Biochemist: The target is a BrnT family toxin from Alphaproteobacteria: MDLDWHPAKSDKNLAERGFGFDCAALVFLGPVLAKVDGRADCGEVRVNALGEIDGVVYHVTYTDREEVRWIISARRADRKERRLWLAFLSNS

The starting nanobody is: QVQLVETGGGLVQPGGSLRLSCTASGFTFMQYIMNWVRQAPGKGLEWLSGILAKYGFARYADSVKGRFTISRDNAKNTLYLQMNSLQPDDTAVYFCARWDFLTSYRGVGGFDYWGQGTQVTVSS

In silico complex, binder last:
């Protein structure tokens, strides 16, 4: 099982947000707090994950297709999401 | 049958180096994220590093960052850990582990197959 993404989306994220999906993908090598996105319909299940790299919390949206986890989007977590992340860590 | 076999452990002096290998069989190695984990005597499991399959990007625990390097050779179905600047507190059994898609917070509990481990002892 591996991680993948569309290079053009990663390049756009890097240009607009200062990091690519190569960075965001590494959250999955550590603890994550994940929730299925209830708006996923068209036969594709999307999952929203919070994870941390070097003190920065990321929000990563993915879908699993066969043996590959596809990263759809990635951004830094907002204030509410960082609070959820800290609560998750304190209860683990 | 999935098999992971670690080799390359041994006794080394402080400041020394070792290279661990993990040979994989029974699955398509080049499609799987692989990891190194260790267990010091009387301690729990500590995740050290993981490496993506397609892109080869790696992540390291703070305790080994800058001293250890994970790598893989997909043609040989082999995972490596180059360990430099070894200290006595690196003494442990070292395991390679295959990553699973279970994404809930589990620490090292998200790995589905493990090797039997190789002993590394760092002592004067």
């Amino acid at each position: 099982m591996d991680l993948d993404w569309h290079p053009a989306k990663s390049d756009k994220n890097l240009a607009e947000r200062g990091f690519g999906f190569d960075c965001a993908a590494l959250v999955f090598l550590g603890p994550v707090l994940a929730k299925v996105d209830g708006r996923a319909d068209c036969g594709e299940v999307r999952v929203n994950a919070l994870g941390e790299i070097d003190g920065v919390v990321y929000h990563v949206t993915y879908t699993d297709r066969e043996e590959v986890r596809w990263i759809i989007s990635a951004r830094r977590a907002d204030r509410k999401e960082r609070r959820l992340w800290l609560a998750f860590l304190s209860n683990s | 049958q999935v098999q992971l076999v670690e080799t390359g452990g041994g006794l080394v002096q402080p400041g020394g180096s070792l290279r661990l290998s993990c040979t994989a069989s029974g699955f398509t190695f080049m499609q799987y994220i692989m990891n190194w984990v260790r267990q010091a005597p009387g301690k729990g499991l500590e995740w050290l590093s993981g490496i993506l399959a397609k892109y080869g990007f790696a992540r390291y625990a703070d305790s080994v960052k800058g001293r250890f390097t994970i790598s893989r050779d997909n043609a040989k179905n082999t995972l490596y850990l180059q360990m430099n600047s070894l200290q006595p507190d690196d003494t442990a059994v070292y395991f390679c582990a295959r990553w699973d898609f279970l994404t809930s917070y589990r620490g090292v509990g998200g790995f589905d197959y493990w090797g039997q481990g190789t002993q590394v002892t760092v002592s004067s």

Structural biologist: All structures and binding outcomes here are computational estimates, and none has been measured.

Biochemist: What does S104D, in the binder's CDR3, do?

Structural biologist: Computed binding goes up, making this candidate the reference, the design that subsequent changes build on and are compared with. Ser104 only grazes target Val32, and Asp104 has no steady partner. Elsewhere, binder Tyr105 gains a backbone hydrogen bond to target Tyr62, while binder Phe101 leaves target Val68, so the benefit may be indirect.

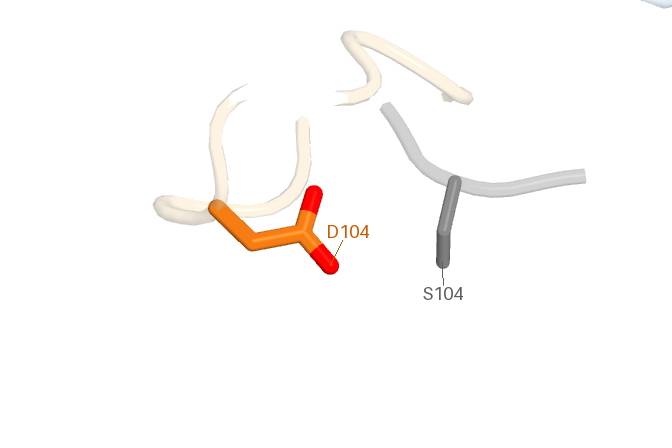
S104D is shown with the old side chain gray and the new one orange; target residues, blue in close-ups, are too distant to appear. In every panel, a dashed line is a polar contact in that particular model; the text counts only contacts that most of the models share.

Biochemist: And I33N, in CDR1?

Structural biologist: It scores far below the reference. Ile33 pairs its backbone with target Met1 and rests against target Asp2, Leu3 and Leu29. With asparagine, no reliable binding arrangement emerges, probably because a polar amide suits those leucines poorly.

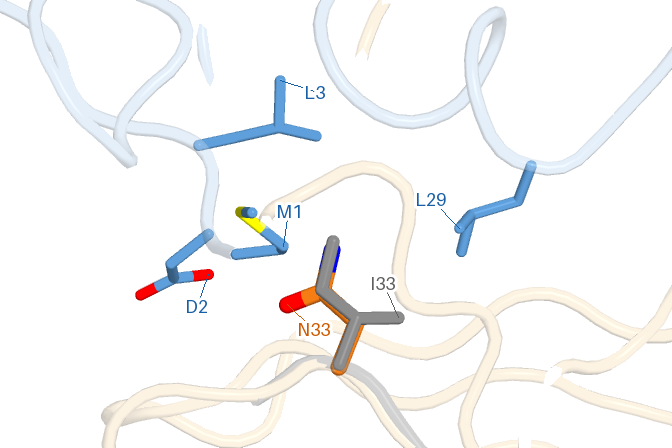
I33N is shown with target Met1, Asp2, Leu3 and Leu29.

Biochemist: What about K54R and Y55A in CDR2, with F101L in CDR3?

Structural biologist: This is expected to be a much weaker binder, and its placement is uncertain. In the reference, Lys54 forms a salt bridge with target Asp4, Tyr55 hydrogen-bonds to target Asp4 and Trp5, and Phe101 lies against target Met1 and Arg69. Losing the tyrosine could be costly, but the three changes are not separated.

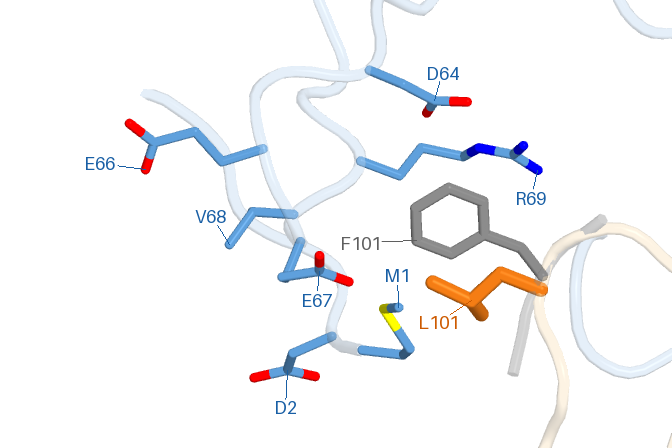
F101L appears with target residues including Met1, Glu67 and Arg69.

Biochemist: Suppose CDR3 takes F101Y, R106M and G107Y.

Structural biologist: Computed binding drops sharply, leaving no convincing complex. Besides altering Phe101, this replaces Arg106, which brushes target Val32, Ala34 and Tyr62, and Gly107, whose backbone bonds to that tyrosine. A ring in place of glycine might crowd the loop, though any of the three could be responsible.

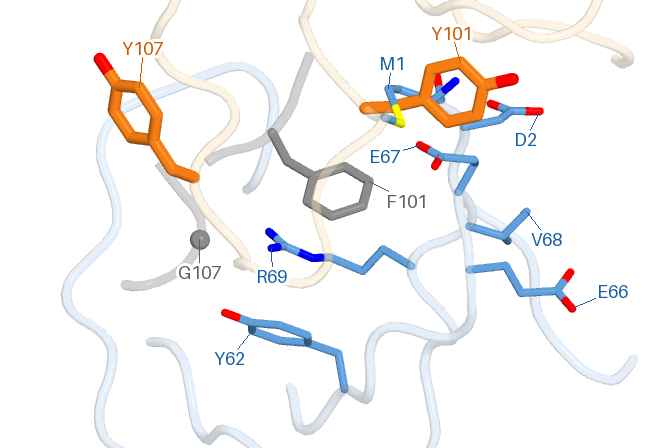
F101Y and G107Y are drawn with target residues including Met1, Tyr62 and Arg69.

Biochemist: How does Q31S fare in CDR1?

Structural biologist: It scores about level with the reference and is not kept. Either residue makes a backbone-to-backbone hydrogen bond with target Met1, which may explain why the side chain matters little. Binder Gly107 loses its bond to target Tyr62 without evident cost.

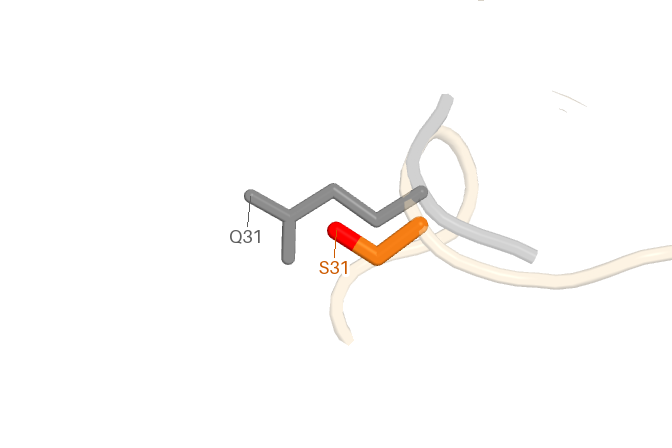
Q31S is shown with no target residue near enough to draw.

Biochemist: And Y55F?

Structural biologist: It underperforms badly in silico, with no dependable pose. Tyr55 packs against target Asp4 and Trp5, hydrogen-bonding to the aspartate and the tryptophan's backbone. Phenylalanine keeps the ring and removes only the hydroxyl, suggesting that those polar contacts matter greatly.

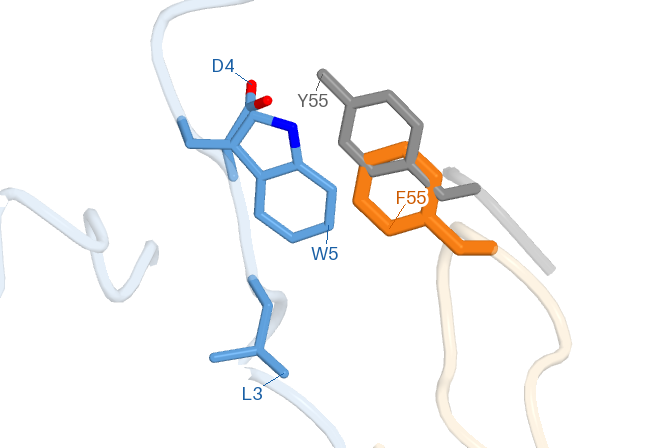
Y55F is shown beside target Leu3, Asp4 and Trp5.

Biochemist: What happens with L102R in CDR3?

Structural biologist: Computed binding is essentially unchanged, so the reference stands. Leu102 hardly reaches target Arg69, whereas arginine lies against target Met1 and forms a salt bridge with target Glu67. Packing shifts elsewhere, and binder Tyr55 and Tyr105 lose hydrogen bonding, perhaps offsetting the new charge pair.

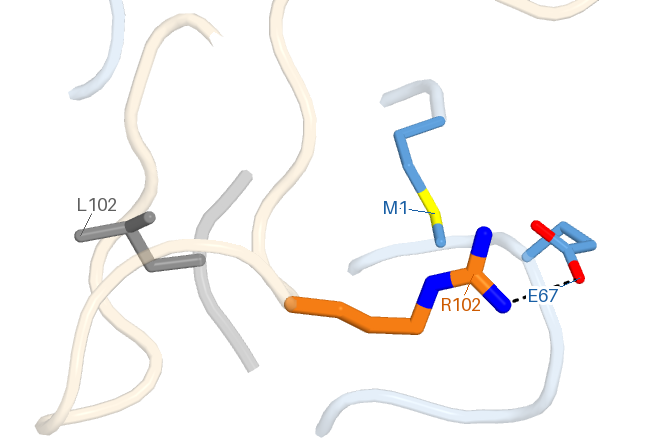
L102R appears with target Met1 and Glu67.

Biochemist: What if Q31S, F101L and L102R come together?

Structural biologist: That candidate scores above the reference and replaces it. Ser31 keeps the backbone bond to target Met1. Leu101 retains packing against target Met1 and Arg69, adds target Leu3, and bonds to that arginine through its backbone. Arg102 engages the target's Met1, Glu67 and Glu66 backbone, although the binder's bonds to target Tyr62 disappear. Since Q31S and L102R were each neutral, leucine may help seat the loop, but its effect alone is unknown.

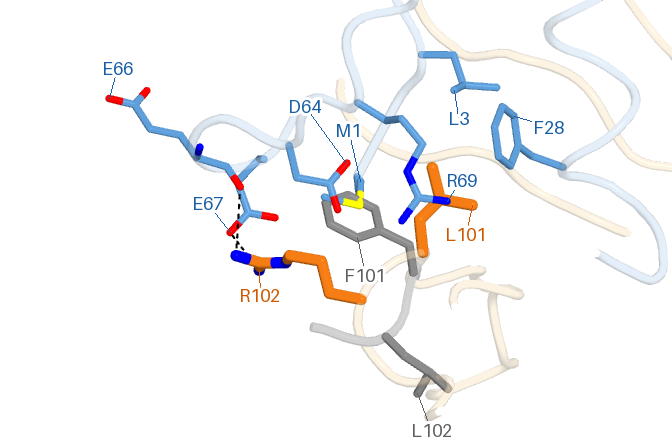
F101L and L102R are shown with target residues including Met1, Leu3, Glu66, Glu67 and Arg69.

Biochemist: How about L52N, A58L and R59T in CDR2?

Structural biologist: Computed binding falls steeply, and the binder cannot be placed reliably. Leu52 sits against target Leu3, Trp5 and Leu26, while Ala58 skims that last leucine. Arg59 covers target Leu26 and Leu29 and hydrogen-bonds to the backbones of target Leu26 and Glu52. Together, the changes plausibly sacrifice both hydrophobic cover and arginine's reach.

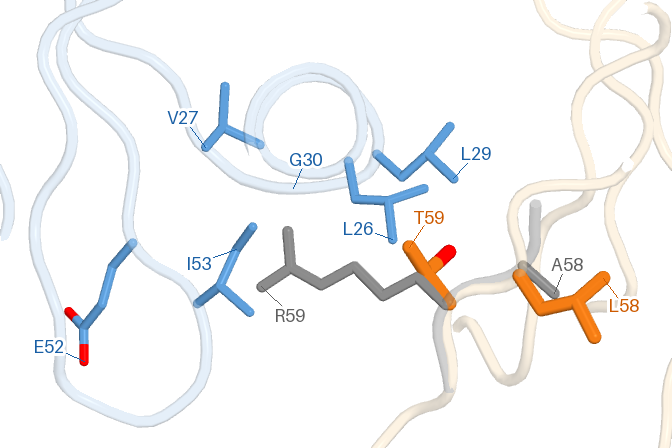
R59T and A58L appear with target residues including Leu26, Leu29 and Glu52.

Biochemist: And N35Q, K54V and R106E, one in each CDR?

Structural biologist: The candidate scores far lower, without a trustworthy pose. Asn35 has no steady target contact and Arg106 only glancing ones. Valine cannot reproduce Lys54's salt bridge to target Asp4, a plausible cause that this combination does not isolate.

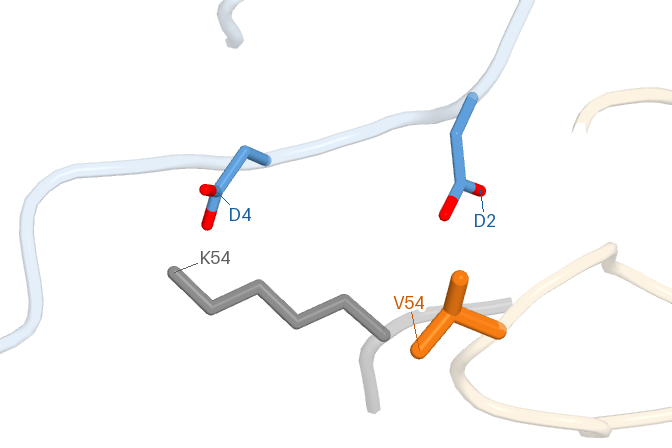
K54V is shown with target Asp2 and Asp4.

Biochemist: What does W99F do in CDR3?

Structural biologist: It is expected to be a far weaker binder. Trp99 leans on target Phe28 and Leu29, and phenylalanine yields no well-defined complex. Those contacts do not explain why another aromatic residue fares so poorly.

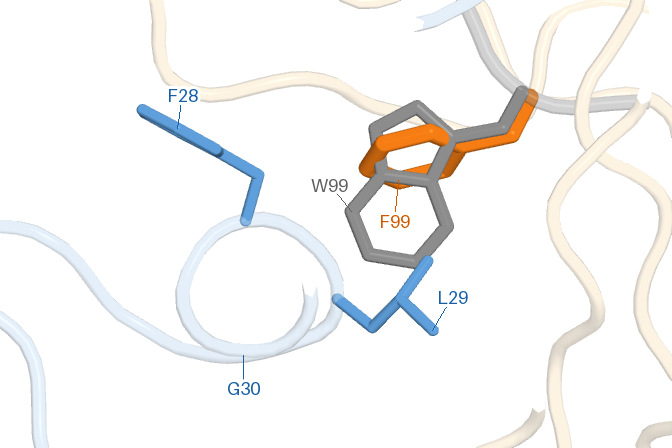
W99F appears beside target Phe28, Leu29 and Gly30.

Biochemist: And F57I in CDR2?

Structural biologist: It outperforms the reference in silico and is carried forward. Isoleucine preserves phenylalanine's contacts with target Trp5 and Asp22 and adds target Leu26, while binder Leu52 shifts from that leucine to target Leu29. The branched side chain may fit this largely hydrophobic patch more snugly.

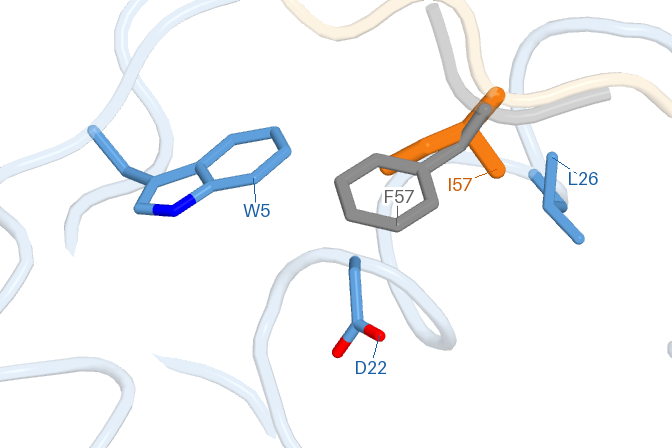
F57I is shown with target Trp5, Asp22 and Leu26.

Biochemist: What about W99S?

Structural biologist: Computed binding goes up, giving a new reference. Tryptophan's packing against target Leu29 is gone, and serine merely grazes target Met1. The contacts offer no explanation, but given the phenylalanine result, this position follows no simple size rule.

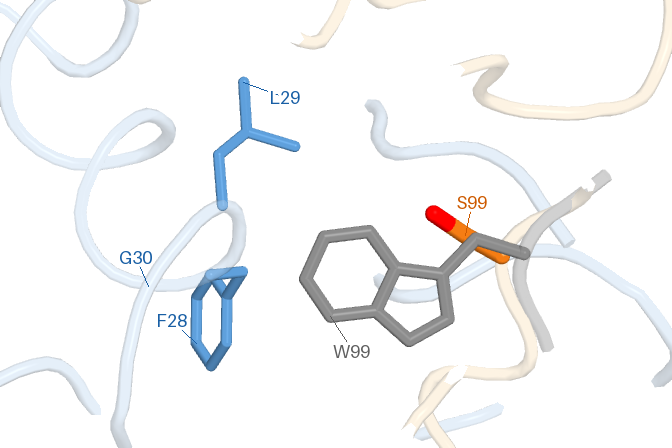
W99S is drawn with target Phe28, Leu29 and Gly30.

Biochemist: How does Y55P compare?

Structural biologist: It scores far below the reference. Proline keeps none of tyrosine's contacts with target Asp4 and Trp5. The disruption appears to spread to CDR1: Tyr32 leaves target Met1, and Ile33 loses both its backbone bond there and its packing against target Asp2.

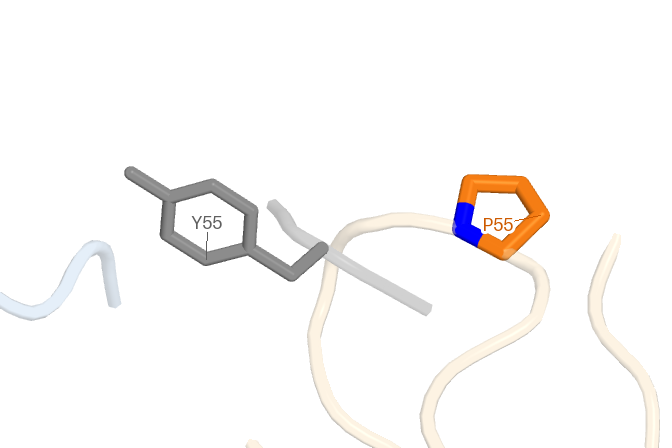
Y55P is shown without any target residues drawn.

Biochemist: And I33M?

Structural biologist: Computed binding goes down, though less than with asparagine. Methionine keeps the backbone bond to target Met1 and the packing against target Asp2, Leu3 and Leu29. With the partners unchanged, the cause is unclear; isoleucine's stiffer, branched shape may fit better.

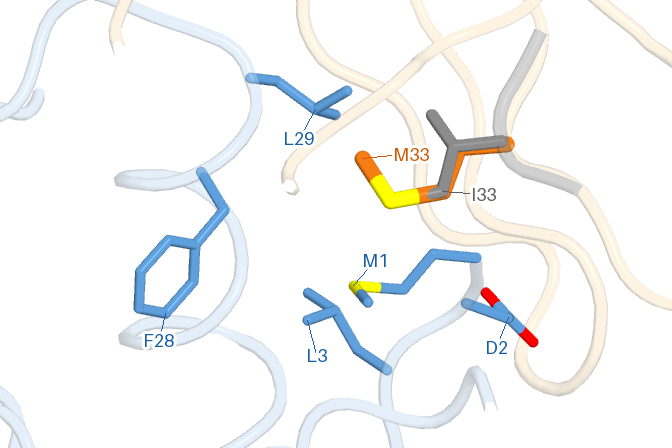
I33M appears with target Met1, Asp2, Leu3, Phe28 and Leu29.

Biochemist: What comes of S31T, L52F and Y55S together?

Structural biologist: They underperform heavily in silico, with no settled placement. In the reference, Ser31 pairs backbones with target Asp2, and Leu52 nestles against target Leu3, Trp5 and Leu29. Phenylalanine might crowd that spot, and serine probably cannot span Tyr55's contacts, but the individual costs are unresolved.

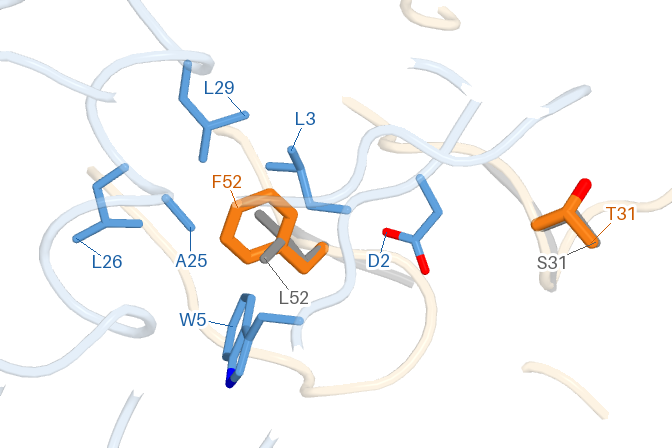
L52F and S31T are shown with target residues including Asp2, Leu3, Trp5 and Leu29.

Biochemist: And Y32R, R59Y and L101A?

Structural biologist: Expect a much weaker binder, with no credible predicted pose. Tyr32 and Leu101 both touch target Met1, and Arg59 bonds to the target backbone at Leu26 and Glu52. The combination probably strips packing and hydrogen bonds across all three loops.

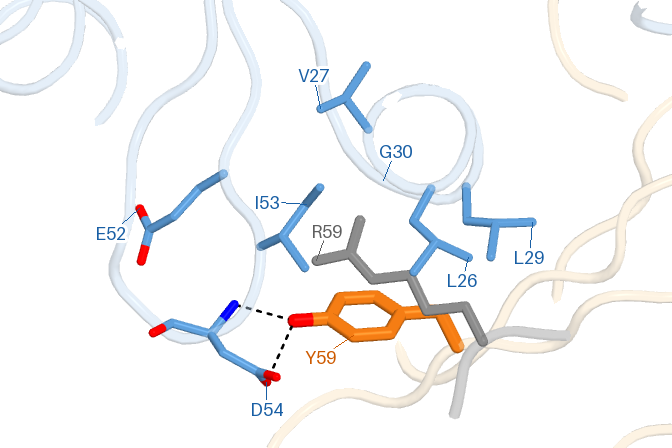
R59Y appears with target residues including Leu26, Leu29 and Glu52.

Biochemist: What does I33E do?

Structural biologist: Computed binding plunges, and the complex becomes uncertain. Glutamate would put a negative charge where isoleucine meets target Leu3, Leu29 and Asp2, likely combining costly burial with repulsion from the aspartate.

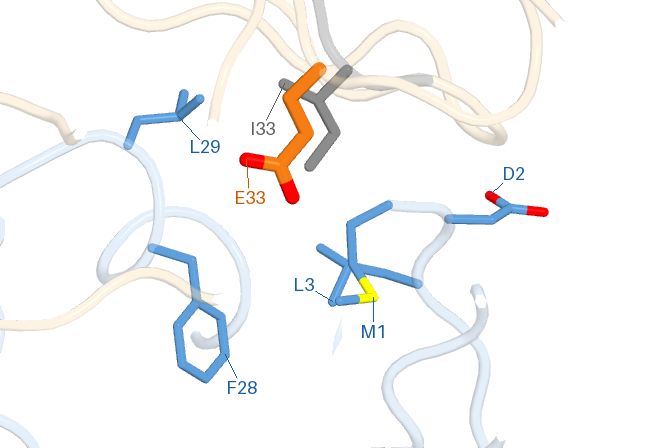
I33E is shown with target Met1, Asp2, Leu3, Phe28 and Leu29.

Biochemist: How about Y55G, S99G and R102K?

Structural biologist: This candidate scores far below the reference and finds no reliable fit. Glycine removes Tyr55's ring and hydroxyl, Ser99 has little contact to lose, and lysine may not match Arg102's hold on target Met1 and the Glu66 backbone. The result fits the other Tyr55 replacements, though looser loops could also contribute.

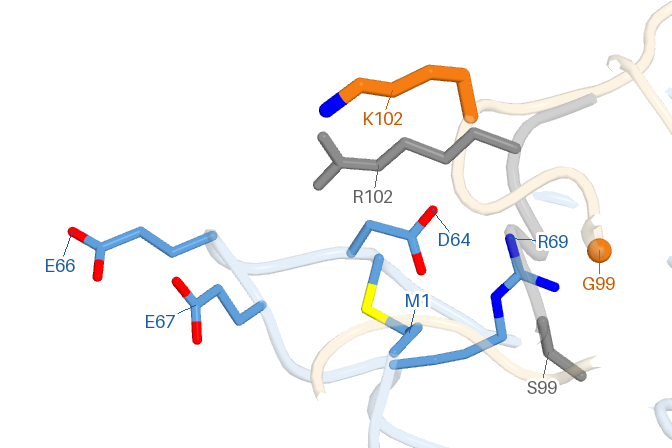
R102K and S99G appear with target Met1, Asp64, Glu66, Glu67 and Arg69.

Biochemist: Which design comes out best overall?

Structural biologist: The one carrying Q31S, F57I, W99S, F101L, L102R and S104D, which is expected to be a much stronger binder than the start and has a confidently predicted interface: QVQLVETGGGLVQPGGSLRLSCTASGFTFMSYIMNWVRQAPGKGLEWLSGILAKYGIARYADSVKGRFTISRDNAKNTLYLQMNSLQPDDTAVYFCARSDLRTDYRGVGGFDYWGQGTQVTVSS

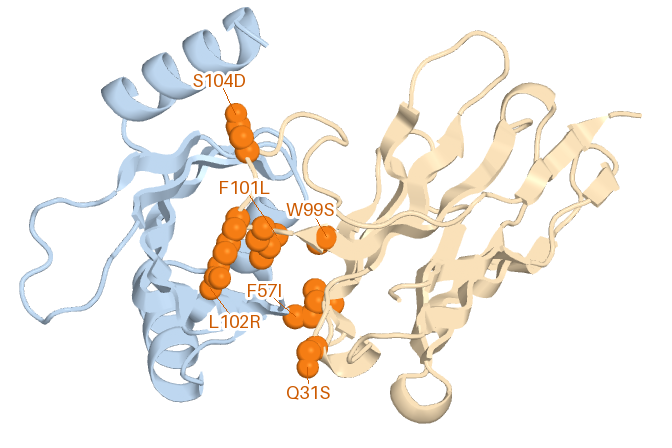
The final complex shows the target in pale blue and the binder in pale orange, with side chains that differ from the start as orange spheres.

Biochemist: So what does this target want from a binder?

Structural biologist: The predictions favor backbone pairing between CDR1 and the target's Met1 and Asp2, with branched hydrophobic residues at binder positions 33, 52 and 57 covering target Leu3, Trp5, Leu26 and Leu29. Around that patch, they favor binder Tyr55 and Lys54 facing target Asp4, and binder Arg59 reaching the target backbone, although only the tyrosine was changed alone. In CDR3, they prefer Leu101 with Arg102 against target Met1, plus Ser99 and Asp104 for less clear reasons. They argue against polar or charged residues at binder position 33, phenylalanine at 99, and losing even the hydroxyl of Tyr55.